# Side-chain substitutions in a minibinder against a YodL-like protein

The target was a YodL-like protein from Bacillales.

Target sequence: MLKELTLPMLKQKDYDVTIFQTPEFRQKKGYKQVYRLPIKGASHEECLDHAFRSFNVPDRMPADFSGRFLSTGDIVFIDEGRRGQFYYQLKPGGWAQVNRVHIR

Starting binder sequence: MTAEEKFKLALKLIEEGTPESLEKAMKIMLKLLDELGDPKGWMDIKVVYNDFNYGVDLEEVRSNLEKAVKRFYKEWLKENNQ

Here is the predicted structure of the unmutated complex.
């Protein structure tokens, strides 16, 4: 009974994700798009967890990715189209939602 | 080595606070948290490890690592009726 009640609430979808990094670790300006890929998740939080793992575990990293391990200061962009554009910056202790201006 | 023994070893290495002991503690914790199936904890440690490798101040690394590992151990003890 409990299985049936929880199953439909955990639907996954593909988020349209873009990774931004500065050329040098912890630069304040000069973010560049370094990779774009779909990432599955049931929420932004889960999507960000998957993104972190995928760009911090060598076996999971895309073969054509040449950036740093996803680290503090880096930004993950989630594009939901008409539902919004969301920028998350990695900080000690987790992700913080930031404004689009941060990537300039 | 049991999970509890790994937590205690990591905390001892963090107390030593040398670059070598901190790196060893981080490697122990990354493996342990992966084995325990704790991706958020793993992320917290990997972020500190990246900071360490990218040249962040050693005491900042040690302090952040200590805070995280103490929290994980306290949570582990609670879940395991210790």
């Amino acid at each position: 009974m409990l299985k049936e009640l929880t199953l439909p609430m955990l639907k996954q979808k593909d988020y349209d994700v873009t990774i931004f990094q500065t050329p040098e670790f912890r630069q304040k300006k000069g973010y560049k798009q370094v990779y774009r890929l779909p990432i599955k998740g049931a929420s932004h939080e889960e999507c960000l967890d998957h993104a972190f793992r995928s760009f911090n575990v060598p076996d999971r990293m895309p073969a054509d990715f040449s950036g740093r391990f996803l680290s503090t200061g880096d930004i993950v962009f989630i594009d939901e189209g008409r539902r919004g554009q969301f920028y998350y910056q990695l900080k000690p202790g987790g992700w913080a939602q930031v404004n689009r201006v941060h990537i300039r | 080595m049991t999970a509890e023994e790994k937590f205690k070893l990591a905390l001892k290495l963090i107390e030593e606070g040398t670059p070598e002991s901190l790196e060893k503690a981080m490697k122990i914790m990354l493996k342990l948290l992966d084995e325990l199936g704790d991706p958020k904890g793993w992320m917290d440690i990997k972020v500190v490890y990246n900071d360490f490798n990218y040249g962040v101040d050693l005491e900042e690394v040690r302090s952040n690592l200590e805070k995280a590992v103490k929290r994980f151990y306290k949570e582990w003890l609670k879940e395991n009726n210790q």

Binding was never measured, and every structure and outcome described here is a computed prediction.

## Helices 2 and 3 against target R53 and N56

The first mutant combined three binder substitutions: D to K at position 34, W to I at 42 and N to D at 50. Binder D34 had formed a salt bridge with target R53, W42 had rested on target F52, R53, N56 and V57, and N50 had hydrogen-bonded to target N56, S71 and the L70 backbone. The mutant ranked far below the start and was dropped. It could not be placed reliably on the target, and no single substitution could be blamed.

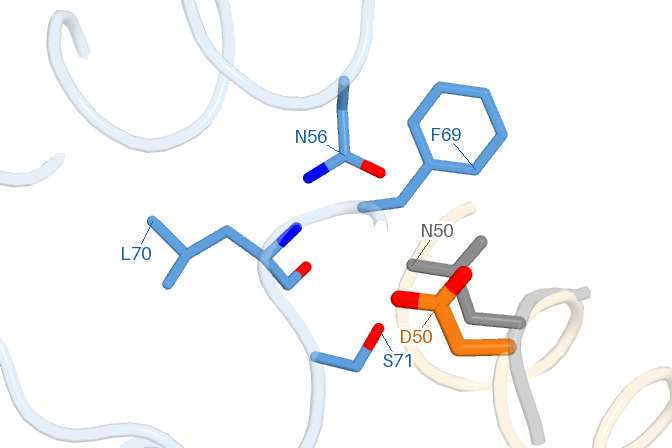
N to D at position 50, overlaid on the earlier pose, with the old side chain gray, the new one orange and target N56, F69, L70 and S71 blue. Each close-up shows one of several predicted models, with close polar atoms joined by dashes; only those that persist from model to model count as bonds in the text.

D to N at position 34 neutralized the helix 2 partner of target R53. This was predicted to be advantageous, and the mutant became the working design. N34 only grazed the arginine, and binder D51 lost a salt bridge with target R26, so the contacts did not explain the gain.

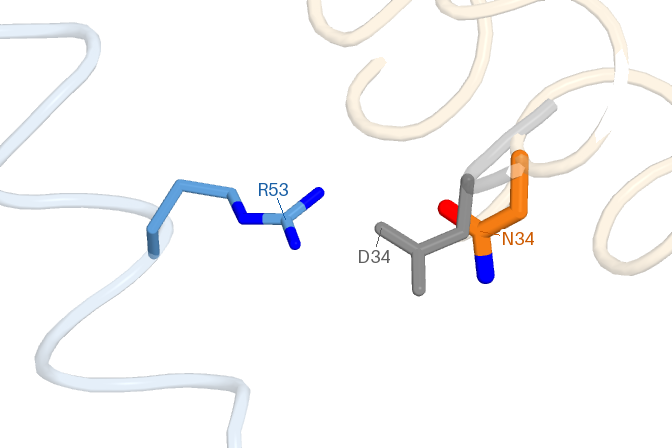
D to N at position 34, beside target R53.

W to Y at position 42 changed a helix 3 ring that now lay against target F52 and N56. Predicted binding was much weaker, and W42 stayed. Tyrosine made no lasting contact, suggesting that the larger indole was needed to reach this surface.

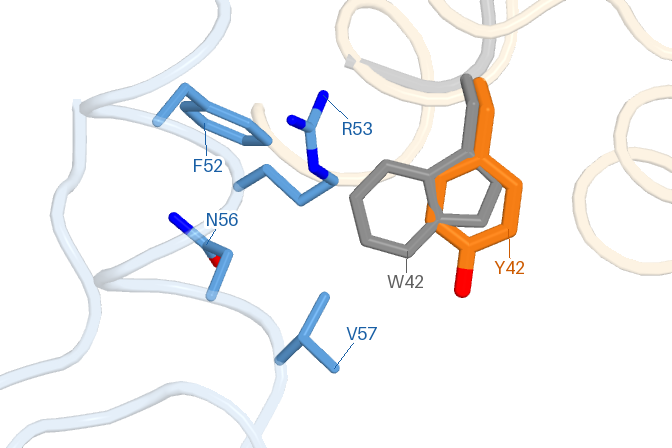
W to Y at position 42, with target F52, R53, N56 and V57.

The next mutant carried N to D at position 34, K to R at 46 and E to L at 60. Binder N34 had grazed target R53, K46 had lain against target F52 and hydrogen-bonded to target N56, and E60 had paired with target R26. The combination ranked lower and was set aside. D34 regained its salt bridge and R46 kept the lysine's contacts, but L60 had no steady partner and binder N64 left target P92. The cost may have arisen in helix 4, although the effects could not be separated.

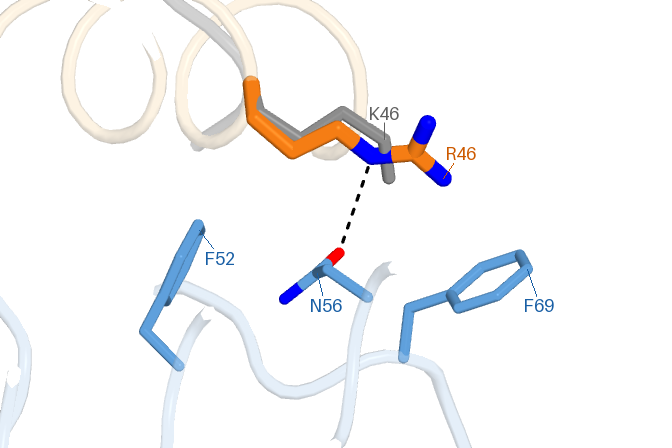
K to R at position 46, with target F52, N56 and F69.

## The charged flanks and the polar center

K to I at position 40 replaced a helix 3 lysine that formed salt bridges with target E45 and D49. The result was a predicted loss, so K40 remained. Isoleucine only brushed target D49, probably leaving this acidic patch short of a countercharge.

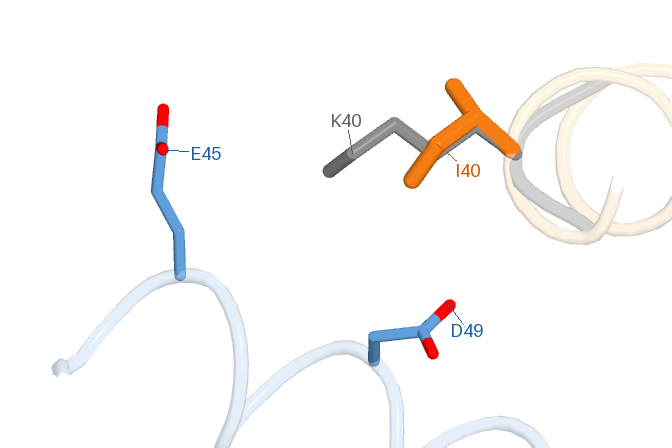
K to I at position 40, near target E45 and D49.

E to D at position 60 shortened the helix 4 side chain that paired with target R26. This mutant ranked below the working design. Aspartate made no steady contact, and binder N64 parted from target P92. Its shorter reach could explain the missing salt bridge, though not necessarily the lower rank.

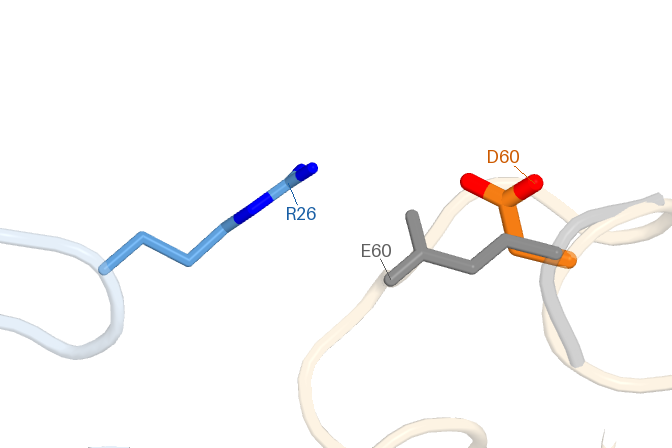
E to D at position 60, near target R26.

N to H at position 50 altered the helix 3 residue that hydrogen-bonded to target N56, S71 and the L70 backbone. It was predicted to be severely damaging and was not kept. Histidine touched target F69 and S71 but retained only the bond to target N56, while binder K46 and Y54 also lost hydrogen bonds. The ring apparently disturbed a network that suited a compact amide able to both donate and accept.

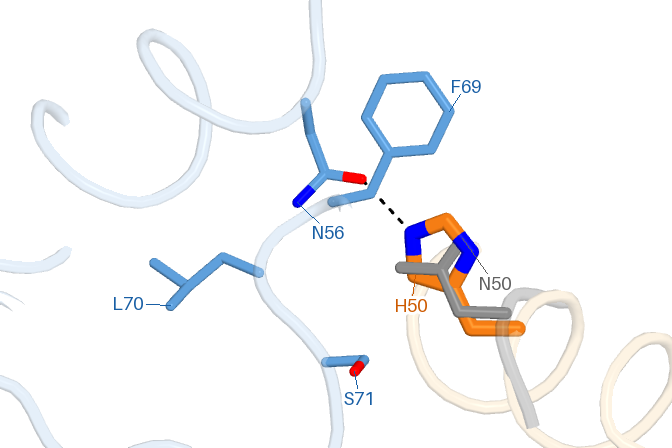
N to H at position 50, with target N56, F69, L70 and S71.

D to K at position 51 reversed the charge of the neighboring residue, a hydrogen-bond partner of target T72. A large predicted loss followed, and D51 stayed. No reliable binding arrangement emerged. Lysine cannot accept a hydrogen bond as aspartate does, and it may also have been repelled by target R26.

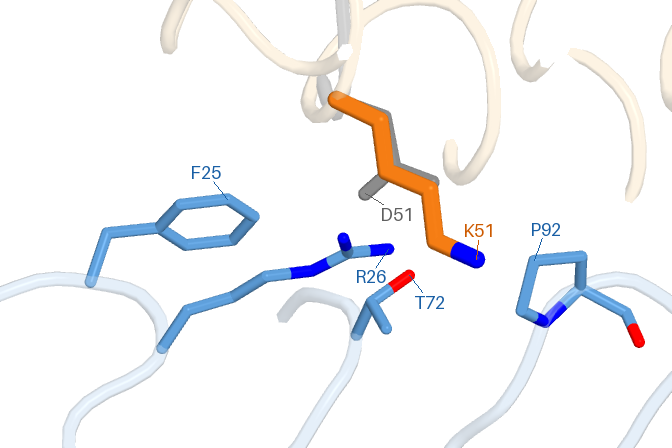
D to K at position 51, overlaid on the earlier pose, with target F25, R26, T72 and P92.

K to E at position 40 reversed the charge that paired with target E45 and D49. Predicted binding was weaker, leaving the working design unchanged. Glutamate sat close to the like charge of target E45. Since isoleucine had also ranked lower, the missing positive charge was the likeliest common cause.

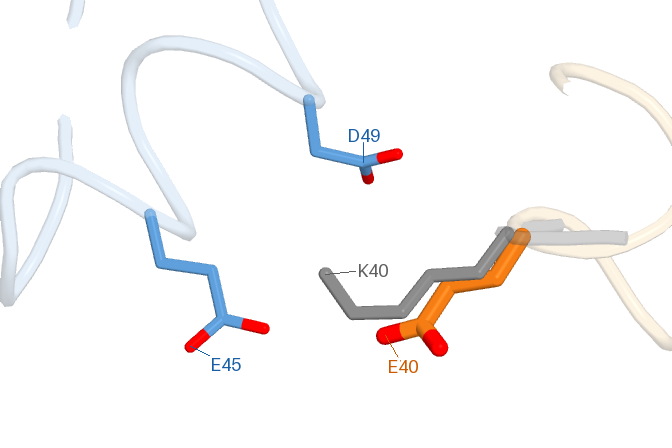
K to E at position 40, near target E45 and D49.

## Around target F52 and P92

M to R at position 43 replaced a helix 3 methionine resting on target F52. The mutant ranked higher and became the working design. Arginine kept that contact, reached target W95 and formed a salt bridge with target D49. Binder N34, W42 and D44 also gained contacts with target R53, V57 and G93, respectively. A long side chain with a polar tip probably suited this border between aromatic and acidic surfaces.

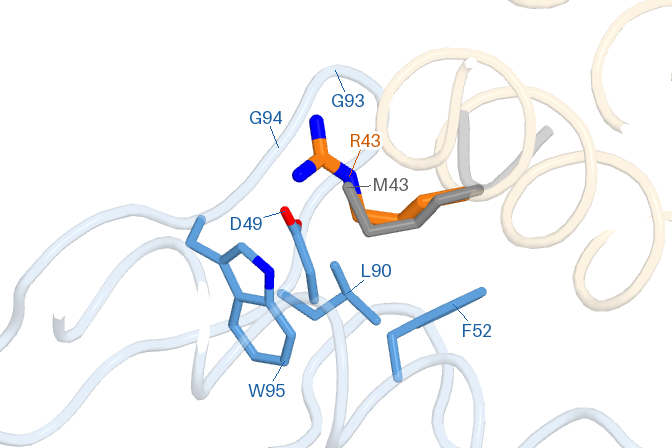
M to R at position 43, with target residues including D49, F52 and W95.

R to Q at position 43 then replaced the arginine touching target D49, F52 and W95. The substitution was predicted to be tolerated, with little change in rank, and R43 was retained. Glutamine touched only target F52, so the salt bridge was unlikely to be the whole reason for arginine's advantage over methionine.

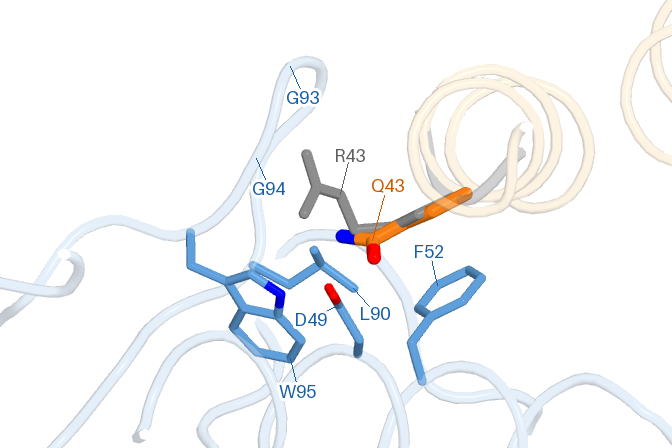
R to Q at position 43, with target residues including D49, F52 and W95.

Another mutant joined N to D at position 34, N to H at 64 and F to S at 72. Binder N34 had hydrogen-bonded to target R53, while in helix 4, N64 had skimmed target P92 and F72 had no steady target partner. Together they gave a predicted gain, and all three entered the working design. D34 restored the salt bridge, H64 settled against target P92, and S72 made no lasting contact. A ring against proline is plausibly favorable, but no substitution could be credited alone.

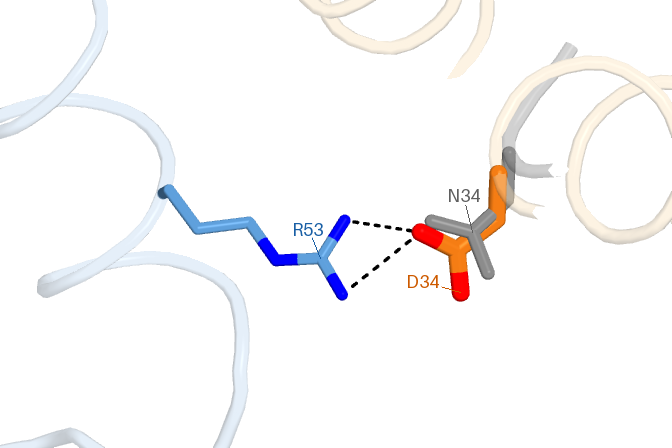
N to D at position 34, beside target R53.

K to W at position 46 replaced the helix 3 lysine lying along target F52 and N56 and hydrogen-bonding to the latter. The mutant ranked far lower and was discarded. Tryptophan kept those contacts, but binder W42 lost touch with target R53 and N56, and binder D34 lost its salt bridge. The added bulk may have displaced W42, one helical turn away.

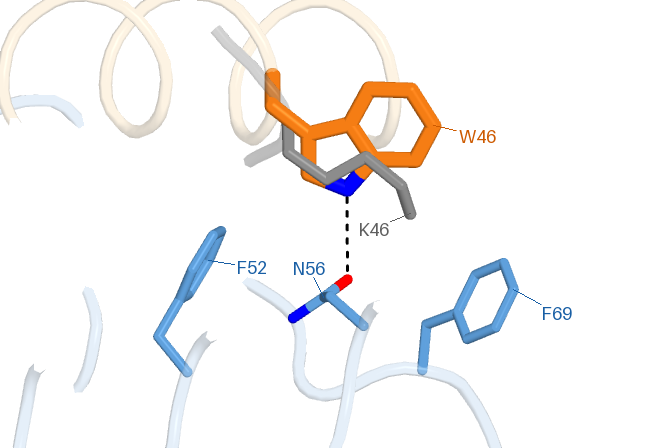
K to W at position 46, with target F52, N56 and F69.

## The edge at target F25 and R26

V to A at position 56 trimmed a binder loop residue nestled against target F25 and R26. This was predicted to be damaging, and valine stayed. Alanine reached only target F25, and contacts shifted as far away as binder D34, which lost its salt bridge. Valine's branched side chain probably helped to seat this edge.

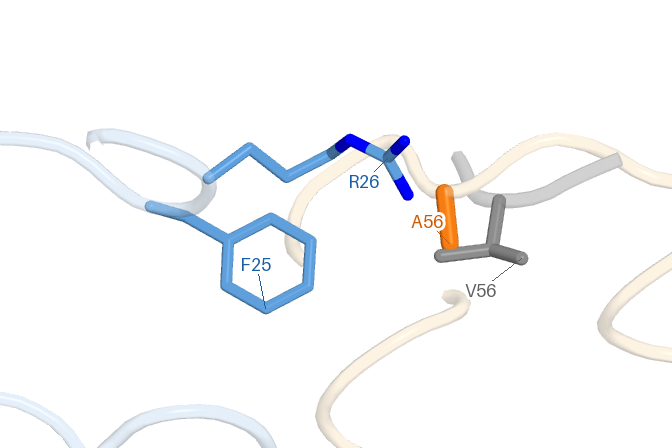
V to A at position 56, with target F25 and R26.

E to S at position 60 removed the acidic partner of target R26. Predicted binding was about the same, and E60 was kept. Serine made no steady contact, so the salt bridge appeared dispensable here, and its loss alone was a doubtful explanation for the earlier aspartate result.

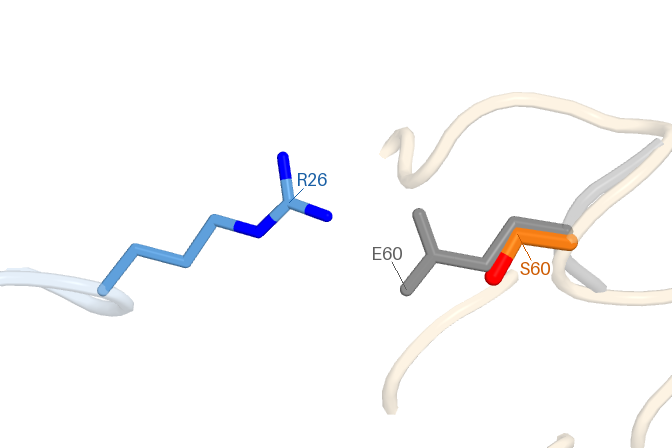
E to S at position 60, near target R26.

## The aromatic patch and helix 4

W to Y at position 42 was combined with R to M at 43 and H to N at 64. Binder W42 had covered target F52, R53, N56 and V57, R43 had engaged target D49, F52 and W95, and H64 had met target P92. The predicted loss was large, and none was carried forward. M43 kept the aromatic contacts without the salt bridge, and N64 still met the proline, but Y42 had no steady partner. The earlier tyrosine mutant made position 42 a likely contributor.

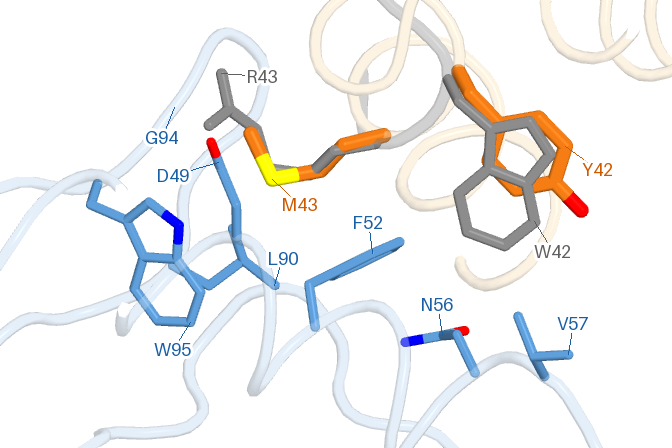
R to M at position 43 and W to Y at 42, with target residues including D49, F52, N56 and W95.

W to Y at position 42 was next made alone, replacing the indole over target F52, R53, N56 and V57. It ranked lower, so W42 remained. Tyrosine again failed to hold contact, although the penalty was smaller than in the earlier background or the triple mutant. R43 and H64 may have cushioned the loss.

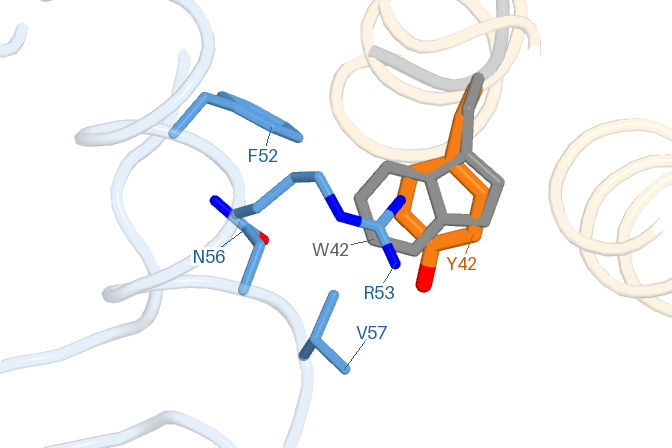
W to Y at position 42, with target F52, R53, N56 and V57.

W to F at position 76 changed a helix 4 residue with no lasting target contact. The rank was essentially unchanged, and W76 was kept. Phenylalanine made no steady contact either, consistent with a position outside the interface.

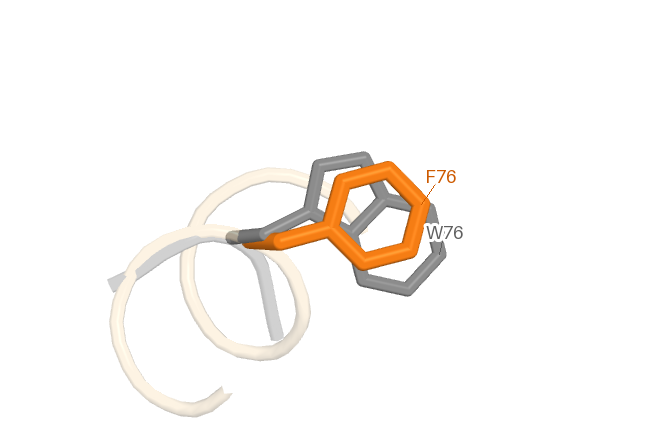
W to F at position 76, with no target residue near enough to be drawn.

## The whole interface

The best design overall was the start with M to R at position 43, N to H at 64 and F to S at 72. It ranked far higher than the start, and its interface was predicted with confidence.

Final binder sequence: MTAEEKFKLALKLIEEGTPESLEKAMKIMLKLLDELGDPKGWRDIKVVYNDFNYGVDLEEVRSHLEKAVKRSYKEWLKENNQ

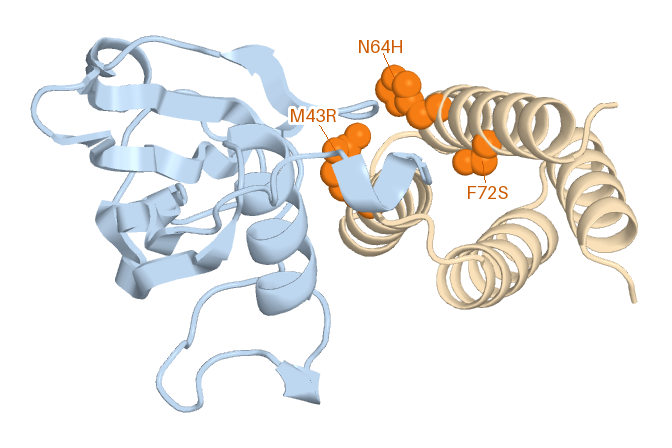
The final complex, with the target pale blue, the binder pale orange and side chains that differ from the start as orange spheres.

The predictions favored an interface carried by binder helix 3. They called for tryptophan at 42 over target F52, R53, N56 and V57, a compact amide at 50 bonding to target N56, L70 and S71, aspartate at 51 beside target T72, and a positive charge at 40 facing target E45 and D49. Against target F52, they favored a long polar side chain at 43, either arginine or glutamine, and a slender lysine at 46. Binder V47 and Y54 added contacts but were never varied.

At the edges, valine was preferred to alanine at 56, while histidine at 64 was supported only as part of a combination. Salt bridges from positions 34 and 60 were unreliable guides to rank. The substitutions to avoid were a smaller ring at 42, bulky rings at 46 or 50, a positive charge at 51 and removal of the positive charge at 40.